A nanobody against a YCII-related domain

An arginine projects from a helix of the target, a YCII-related domain-containing protein from Actinomycetes, and the starting nanobody gathers much of its CDR3 loop around it. Beside it lie a tyrosine, a hydrophobic patch of strand and some acidic loops. Every structure and binding outcome here comes from computation, with nothing measured.

The target sequence is: MNHYLLIYGRREGRLLAQEEFRDGRAALRGRFAAEARYADDPDVEVVVLGSRSLEGLKKTHARYFASVQDIAASALR

The starting nanobody is: QLQLVESGGGLVQAGGSMRLSCAASRNIINFDMGWHRQAPGKQRELVAKIRLVRTNYADSVKGRFTISRDNTKNTVYLQMNSLKVEDTAVYYCAARLVSGDELYWGQGTQVTVSS

The predicted pose of the binder on its target:
């Protein structure tokens, strides 16, 4: 089980940062630090999600990874 | 750990421009980055920071300085235009993980603005 700290920009419509942790406590400490640091920005969302893999996480929480579709479209340029 | 090395400083006449670079020893996508400066006899002060995609500037440099980052090169820049004698200082690159509290500093680069 891995833990993913995701920092999502609502204005940007994409992830701004992504960090993987093996230790759930370390992930929660990271979430707390990031929440406090970006509390003054209402368009920044901080979450920690558990998943066996990043690919599994992308399937269950696709809204955070919409930029993958945008990246694929950009690659066809 | 993270190592930061500044470059691009030197002597410039007032009204001139200069670009500072800060090379990081590893990927910086998960770091907030900033530039600070310290003039002789003064405390180190924040000049500019880039938190994720959000930029902030000290009032004294707004409209003249621009911070930017290139995560593919692990590099942060400070473009300084319309330089004033008051901008003379040692400029330091700083970094902090988005998920942590530790602040990493470079060794500094001297910027001297002559009248």
């Amino acid at each position: 089980m891995n833990h993913y700290l995701l920092i999502y920009g609502r204005r940007e419509g994409r992830l701004l940062a992504q960090e993987e942790f093996r230790d759930g406590r370390a992930a929660l400490r990271g979430r707390f630090a990031a929440e406090a640091r970006y509390a003054d920005d209402p368009d920044v969302e901080v979450v920690v999600l558990g998943s066996r893999s990043l690919e599994g996480l992308k399937k269950t929480h696709a809204r955070y990874f919409a930029s993958v579709q945008d990246i694929a479209a950009s690659a066809l340029r | 750990q993270l190592q930061l090395v500044e470059s691009g400083g030197g002597l410039v006449q007032a009204g001139g421009s200069m670009r500072l670079s800060c090379a990081a020893s590893r990927n910086i996508i998960n770091f907030d980055m900033g530039w600070h400066r310290q003039a002789p006899g003064k405390q180190r002060e924040l000049v500019a920071k880039i938190r994720l995609v959000r930029t902030n500037y000290a009032d004294s440099v707004k409209g003249r300085f621009t911070i930017s980052r290139d995560n593919t090169k692990n590099t942060v820049y400070l473009q300084m235009n319309s330089l004033k004698v008051e901008d003379t200082a040692v400029y330091y690159c700083a970094a902090r993980l988005v998920s942590g509290d530790e602040l990493y500093w470079g060794q500094g680069t001297q910027v001297t603005v002559s009248s």

Numbering runs sequentially along each chain, with no antibody scheme. The arginine is target Arg37, and the tyrosine is Tyr38. The binder's CDR1 reaches Tyr38 and the backbone of Gln18, while CDR2 covers the patch around Leu16 and extends to Glu12 and Asp41. All swaps are in the binder, each made on the parent sequence, meaning the best design so far.

The first variant combines L97D and D101R. Leu97 hydrogen bonds to target Arg37 through its backbone, and Asp101 forms a salt bridge with the same arginine. Predicted binding is much weaker, and the nanobody has no reliable placement. Facing Arg37 with another positive charge is a plausible cause, though the two swaps cannot be separated.

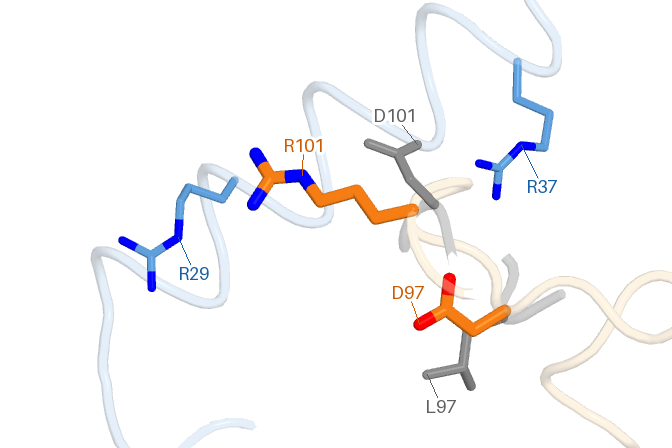
L97D and D101R overlaid on the parent's pose near target Arg29 and Arg37, with old side chains gray, new ones orange and target residues blue. Throughout, dashed lines are the polar contacts of just the one model drawn; the text counts only contacts that most of the models share.

Next come L52E and G100A. Leu52 rests against target Ile7, Leu16, Tyr38 and Val44, and the Gly100 backbone hydrogen bonds to Arg37. The pair is predicted to destabilize the complex severely, leaving no dependable model of it. Burying a carboxylate in that greasy patch is probably costly, although the alanine may contribute.

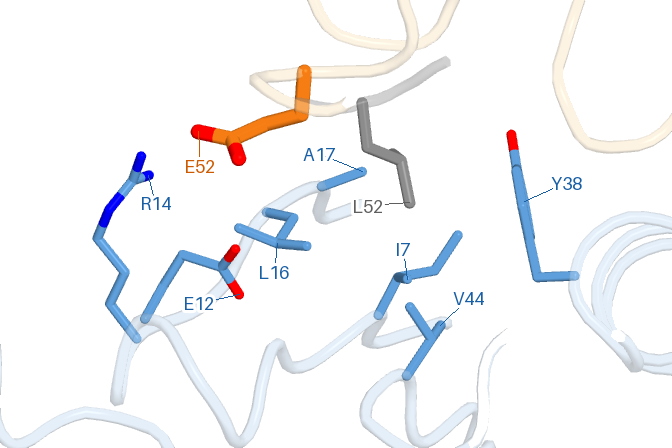
L52E overlaid on the parent's pose, among target Ile7, Leu16, Tyr38 and Val44.

R54K replaces an arginine that forms salt bridges with target Glu12 and Asp41 while lying near the like charge of Arg11. Predicted binding is essentially unchanged, and the parent sequence stays. The lysine only grazes Asp40 and Asp41, so perhaps relief from Arg11 offsets the lost bridges.

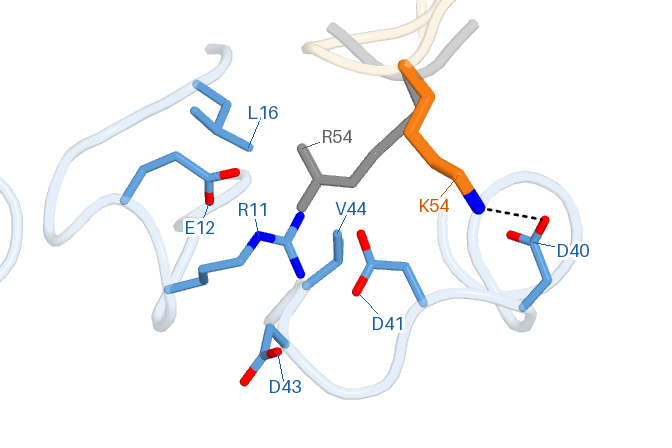
R54K beside target Arg11, Glu12, Asp40 and Asp41.

In CDR1, D32M changes an aspartate that both touches and hydrogen bonds to target Tyr38. Predicted affinity is far lower, and no convincing binding mode emerges. Methionine is a poor hydrogen bond acceptor, which suggests that this short polar link helps position the nanobody.

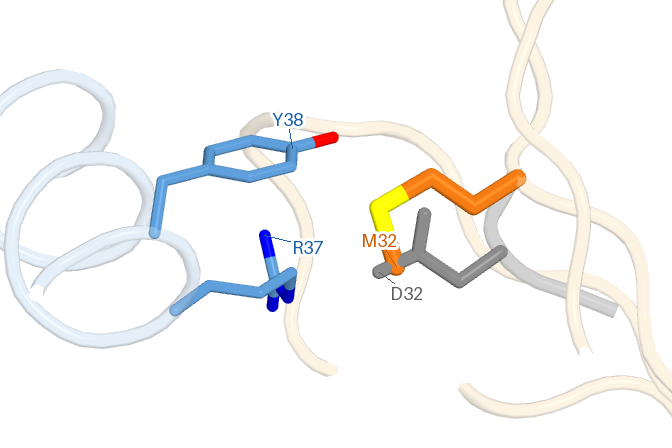
D32M with target Arg37 and Tyr38.

G100E adds an acidic side chain where glycine meets target Arg37 through its backbone. Predicted binding is stronger, and this becomes the parent sequence. Glu100 keeps the backbone bond and makes no salt bridge itself. Elsewhere, binder Asp32 gains a salt bridge to Arg37 and Leu52 reaches target Ala17, while Val98 loses its backbone bond to Arg37. The benefit may come from this resettling, or from extra negative charge near the arginine.

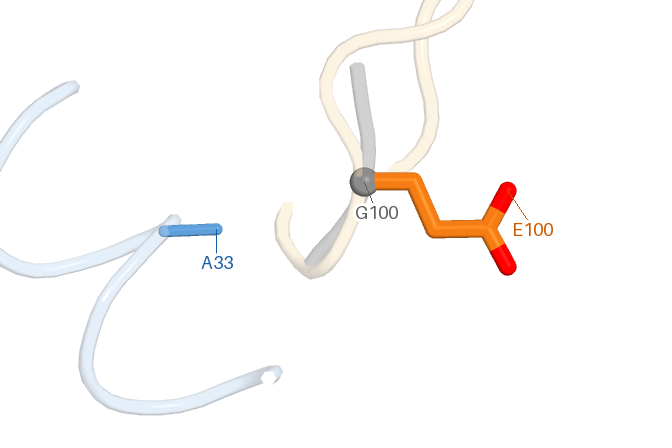
G100E near target Ala33.

R51L and R96Q exchange two binder arginines. Arg51 lies against target Tyr38, bonds to the Arg37 backbone and pairs with Asp40, while Arg96 presses against Arg37, charge to like charge. Together the swaps are expected to help, and both are carried forward. Leu51 nestles against Leu16 and Tyr38, and Gln96 hydrogen bonds to Arg37, though binder Val98 loses touch with Tyr38. Relieved repulsion and better hydrophobic packing are both reasonable explanations, and neither is isolated.

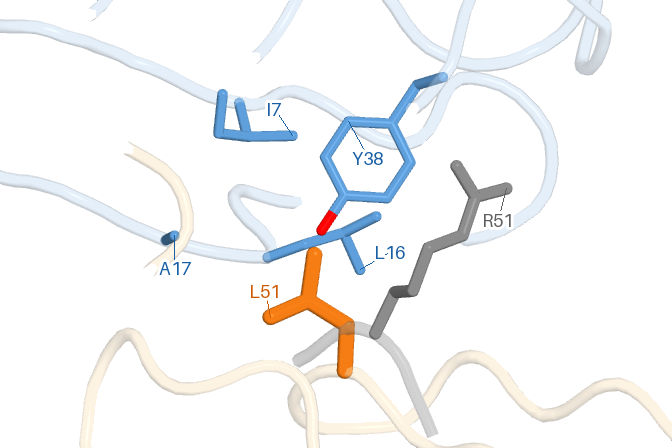
R51L with target Ile7, Leu16, Ala17 and Tyr38, the previous binder overlaid on the new pose.

N30Q and R54V alter CDR1 and CDR2 together. Asn30 lies along target Ala17 to Glu19 and bonds to the Gln18 backbone. Arg54 still bridges Glu12 and Asp41, and now also touches Leu16, Asp43 and Val44. Predicted binding is sharply reduced, with no trustworthy placement. Valine cannot pair with the acids, and glutamine may overshoot the backbone, so either could be responsible.

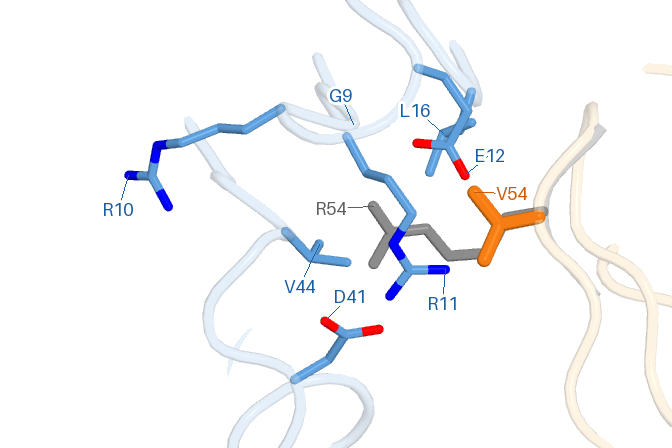
R54V overlaid on the parent's pose, near target Glu12, Leu16, Asp41 and Val44.

L97E changes a leucine that, in this parent sequence, leans on target Glu19 as well as bonding to Arg37. The swap is expected to hurt badly. The backbone bond survives, and binder Val98 regains its own, but Glu97 now sits close to Glu19. Repulsion between the carboxylates is the likely reason.

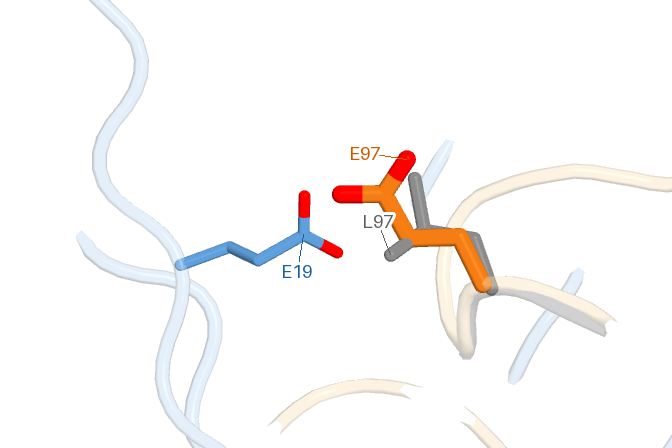
L97E beside target Glu19.

Binder Ser99 hydrogen bonds to that same glutamate, and S99R puts a long, positive side chain in its place. Predicted affinity is much lower, and the binding mode becomes uncertain. Despite the complementary charge, there is probably too little room between the target's strand and helix.

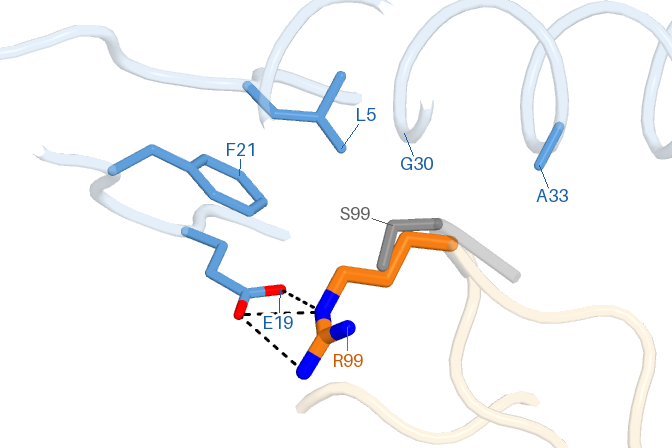
S99R among target Leu5, Glu19, Phe21, Gly30 and Ala33.

L97Y tries an aromatic ring where leucine touches target Glu19. Predicted binding stays about level, so leucine is retained. Tyrosine keeps the Glu19 contact and the backbone bond to Arg37, and also reaches target Arg77. The position apparently has room for a large neutral residue, with little reward for the added contact.

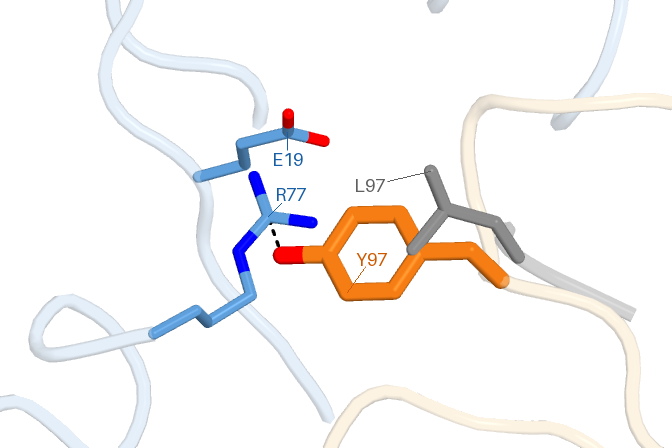
L97Y with target Glu19 and Arg77.

S99T adds just a methyl group to the serine that bonds to target Glu19. Predicted binding is far weaker. Threonine preserves the hydrogen bond and adds contacts with Leu5, Phe21 and Gly30, so the contacts alone do not explain the loss. They may reflect crowding, which would also fit the arginine result.

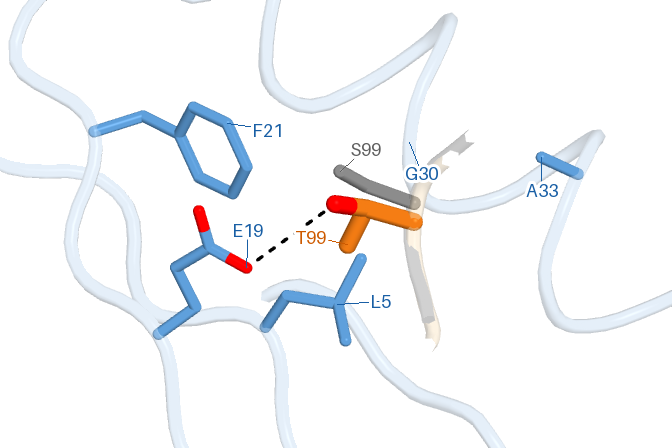
S99T among target Leu5, Glu19, Phe21 and Gly30.

L51G and R54T shorten two CDR2 side chains, the leucine on target Leu16 and Tyr38 and the arginine paired with Glu12 and Asp41. This is predicted to destabilize the complex greatly, and the nanobody finds no clear seat. Giving up hydrophobic packing and charge pairing at once presumably costs too much, though the share of each is unknown.

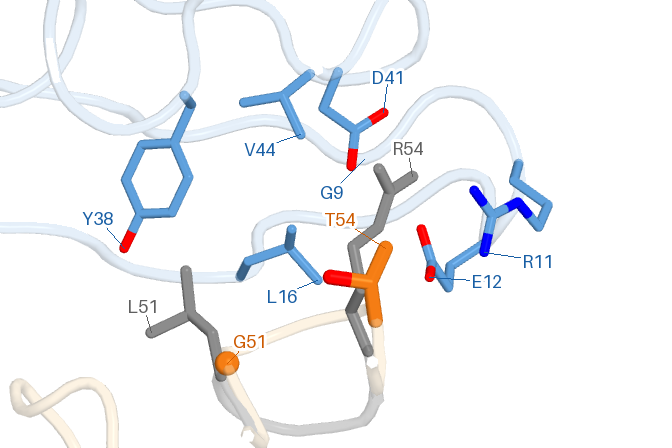
L51G and R54T overlaid on the parent's pose, near target Glu12, Leu16, Tyr38 and Asp41.

L51V and L97I put beta-branched residues in place of two leucines, the first on target Leu16 and Tyr38, the second on Glu19. Predicted binding is reduced. Ile97 makes the same contacts as before, whereas Val51 keeps Tyr38 but loses Leu16. Binder Leu52 and Val98 pick up Val44 and Tyr38, respectively. Valine's shorter reach may be the problem, but isoleucine cannot be excluded.

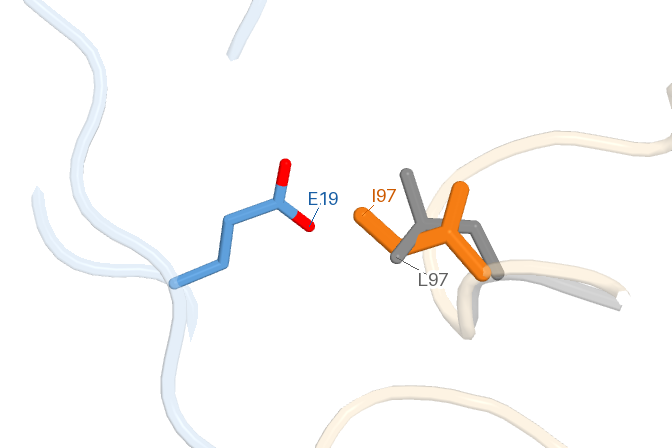
L97I beside target Glu19.

N30Y replaces the asparagine that follows the target strand from Ala17 to Glu19 and bonds to the Gln18 backbone. The variant has much lower predicted affinity. Tyrosine still touches Ala17 and Gln18 but loses the hydrogen bond, while binder Val98 gains contact with Tyr38 and Ser99 a backbone bond to Glu19. The strand seems to prefer a short, well-placed amide to a ring.

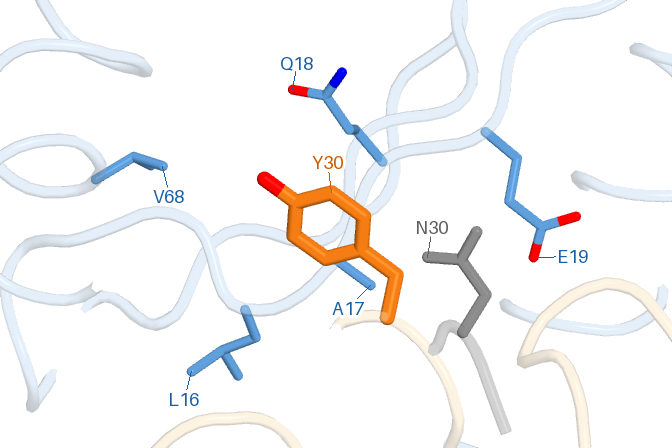
N30Y along target Leu16, Ala17, Gln18 and Glu19.

L52G comes paired with R54K. By now Leu52 rests only on target Leu16, and Arg54 bridges Glu12 and Asp41 with Arg11 nearby. Predicted binding is improved, and both swaps enter the parent sequence. Gly52 scarcely brushes Leu16, while Lys54 keeps the bridges, adds one to Asp43 and avoids the close approach to Arg11. Lysine alone made no difference in the starting design, so its value may depend on a more flexible loop or on the intervening swaps. Glycine could also help in its own right.

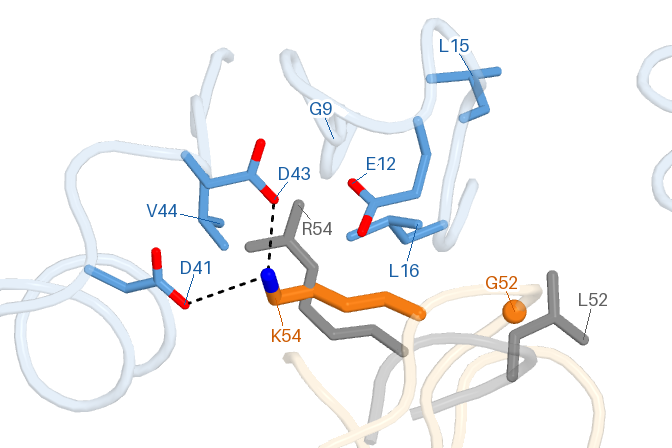
L52G and R54K with target Glu12, Leu16, Asp41 and Asp43.

I29D and K54Y change an isoleucine with no persistent target contact and the lysine paired with target Glu12, Asp41 and Asp43. Predicted binding is much weaker, and neither swap is kept. Asp29 only skims Leu16. Tyr54 packs broadly and hydrogen bonds to Asp41, but the salt bridges are gone, and contacts shift at binder Asn30, Asp32 and Leu51. Losing the positive charge is the likeliest cause, though Asp29 may share the blame.

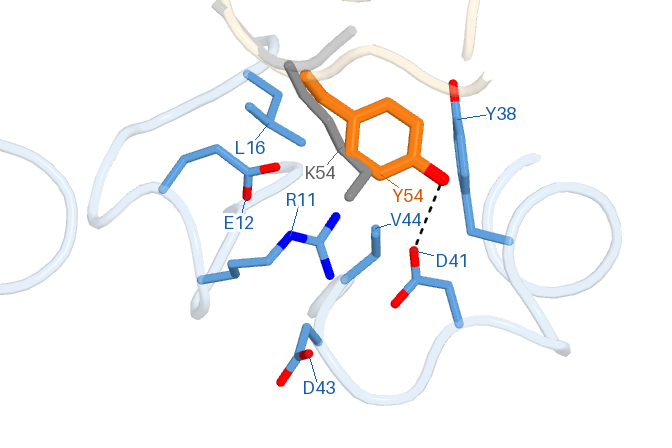
K54Y among target Glu12, Leu16, Tyr38, Asp41 and Asp43.

The best design therefore carries R51L, L52G, R54K, R96Q and G100E. Its predicted binding is far stronger than that of the starting nanobody, and its interface is modelled with confidence.

Its sequence is: QLQLVESGGGLVQAGGSMRLSCAASRNIINFDMGWHRQAPGKQRELVAKILGVKTNYADSVKGRFTISRDNTKNTVYLQMNSLKVEDTAVYYCAAQLVSEDELYWGQGTQVTVSS

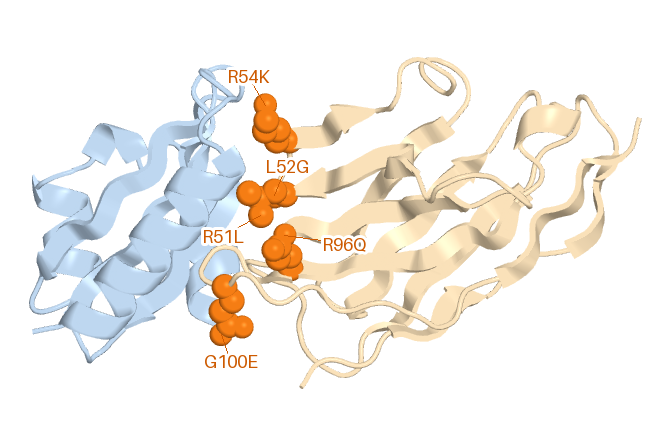
The whole final complex, with the target pale blue, the binder pale orange and side chains that differ from the start as orange spheres.

Around target Arg37, the predictions favor a neutral to acidic CDR3, with hydrogen bonds from binder Gln96 and the backbones of Leu97 and Glu100. They favor short polar side chains at binder Asn30, Asp32 and Ser99, which bond to the target's Gln18 backbone, Tyr38 and Glu19, respectively. The hydrophobic patch is covered by binder Leu51, on Leu16 and Tyr38, and Val98, on Ile7 and Ala17. The target's acidic loops are best met by a positive residue at binder position 54, here lysine with glycine at 52.

The predictions argue against an acid at binder position 97, where tyrosine is tolerated, and against larger residues at 30, 32 and 99. With less certainty, because the swaps came in pairs, they also disfavor arginine facing target Arg37, a shortened side chain at 51, an acid at 52 and a neutral residue at 54.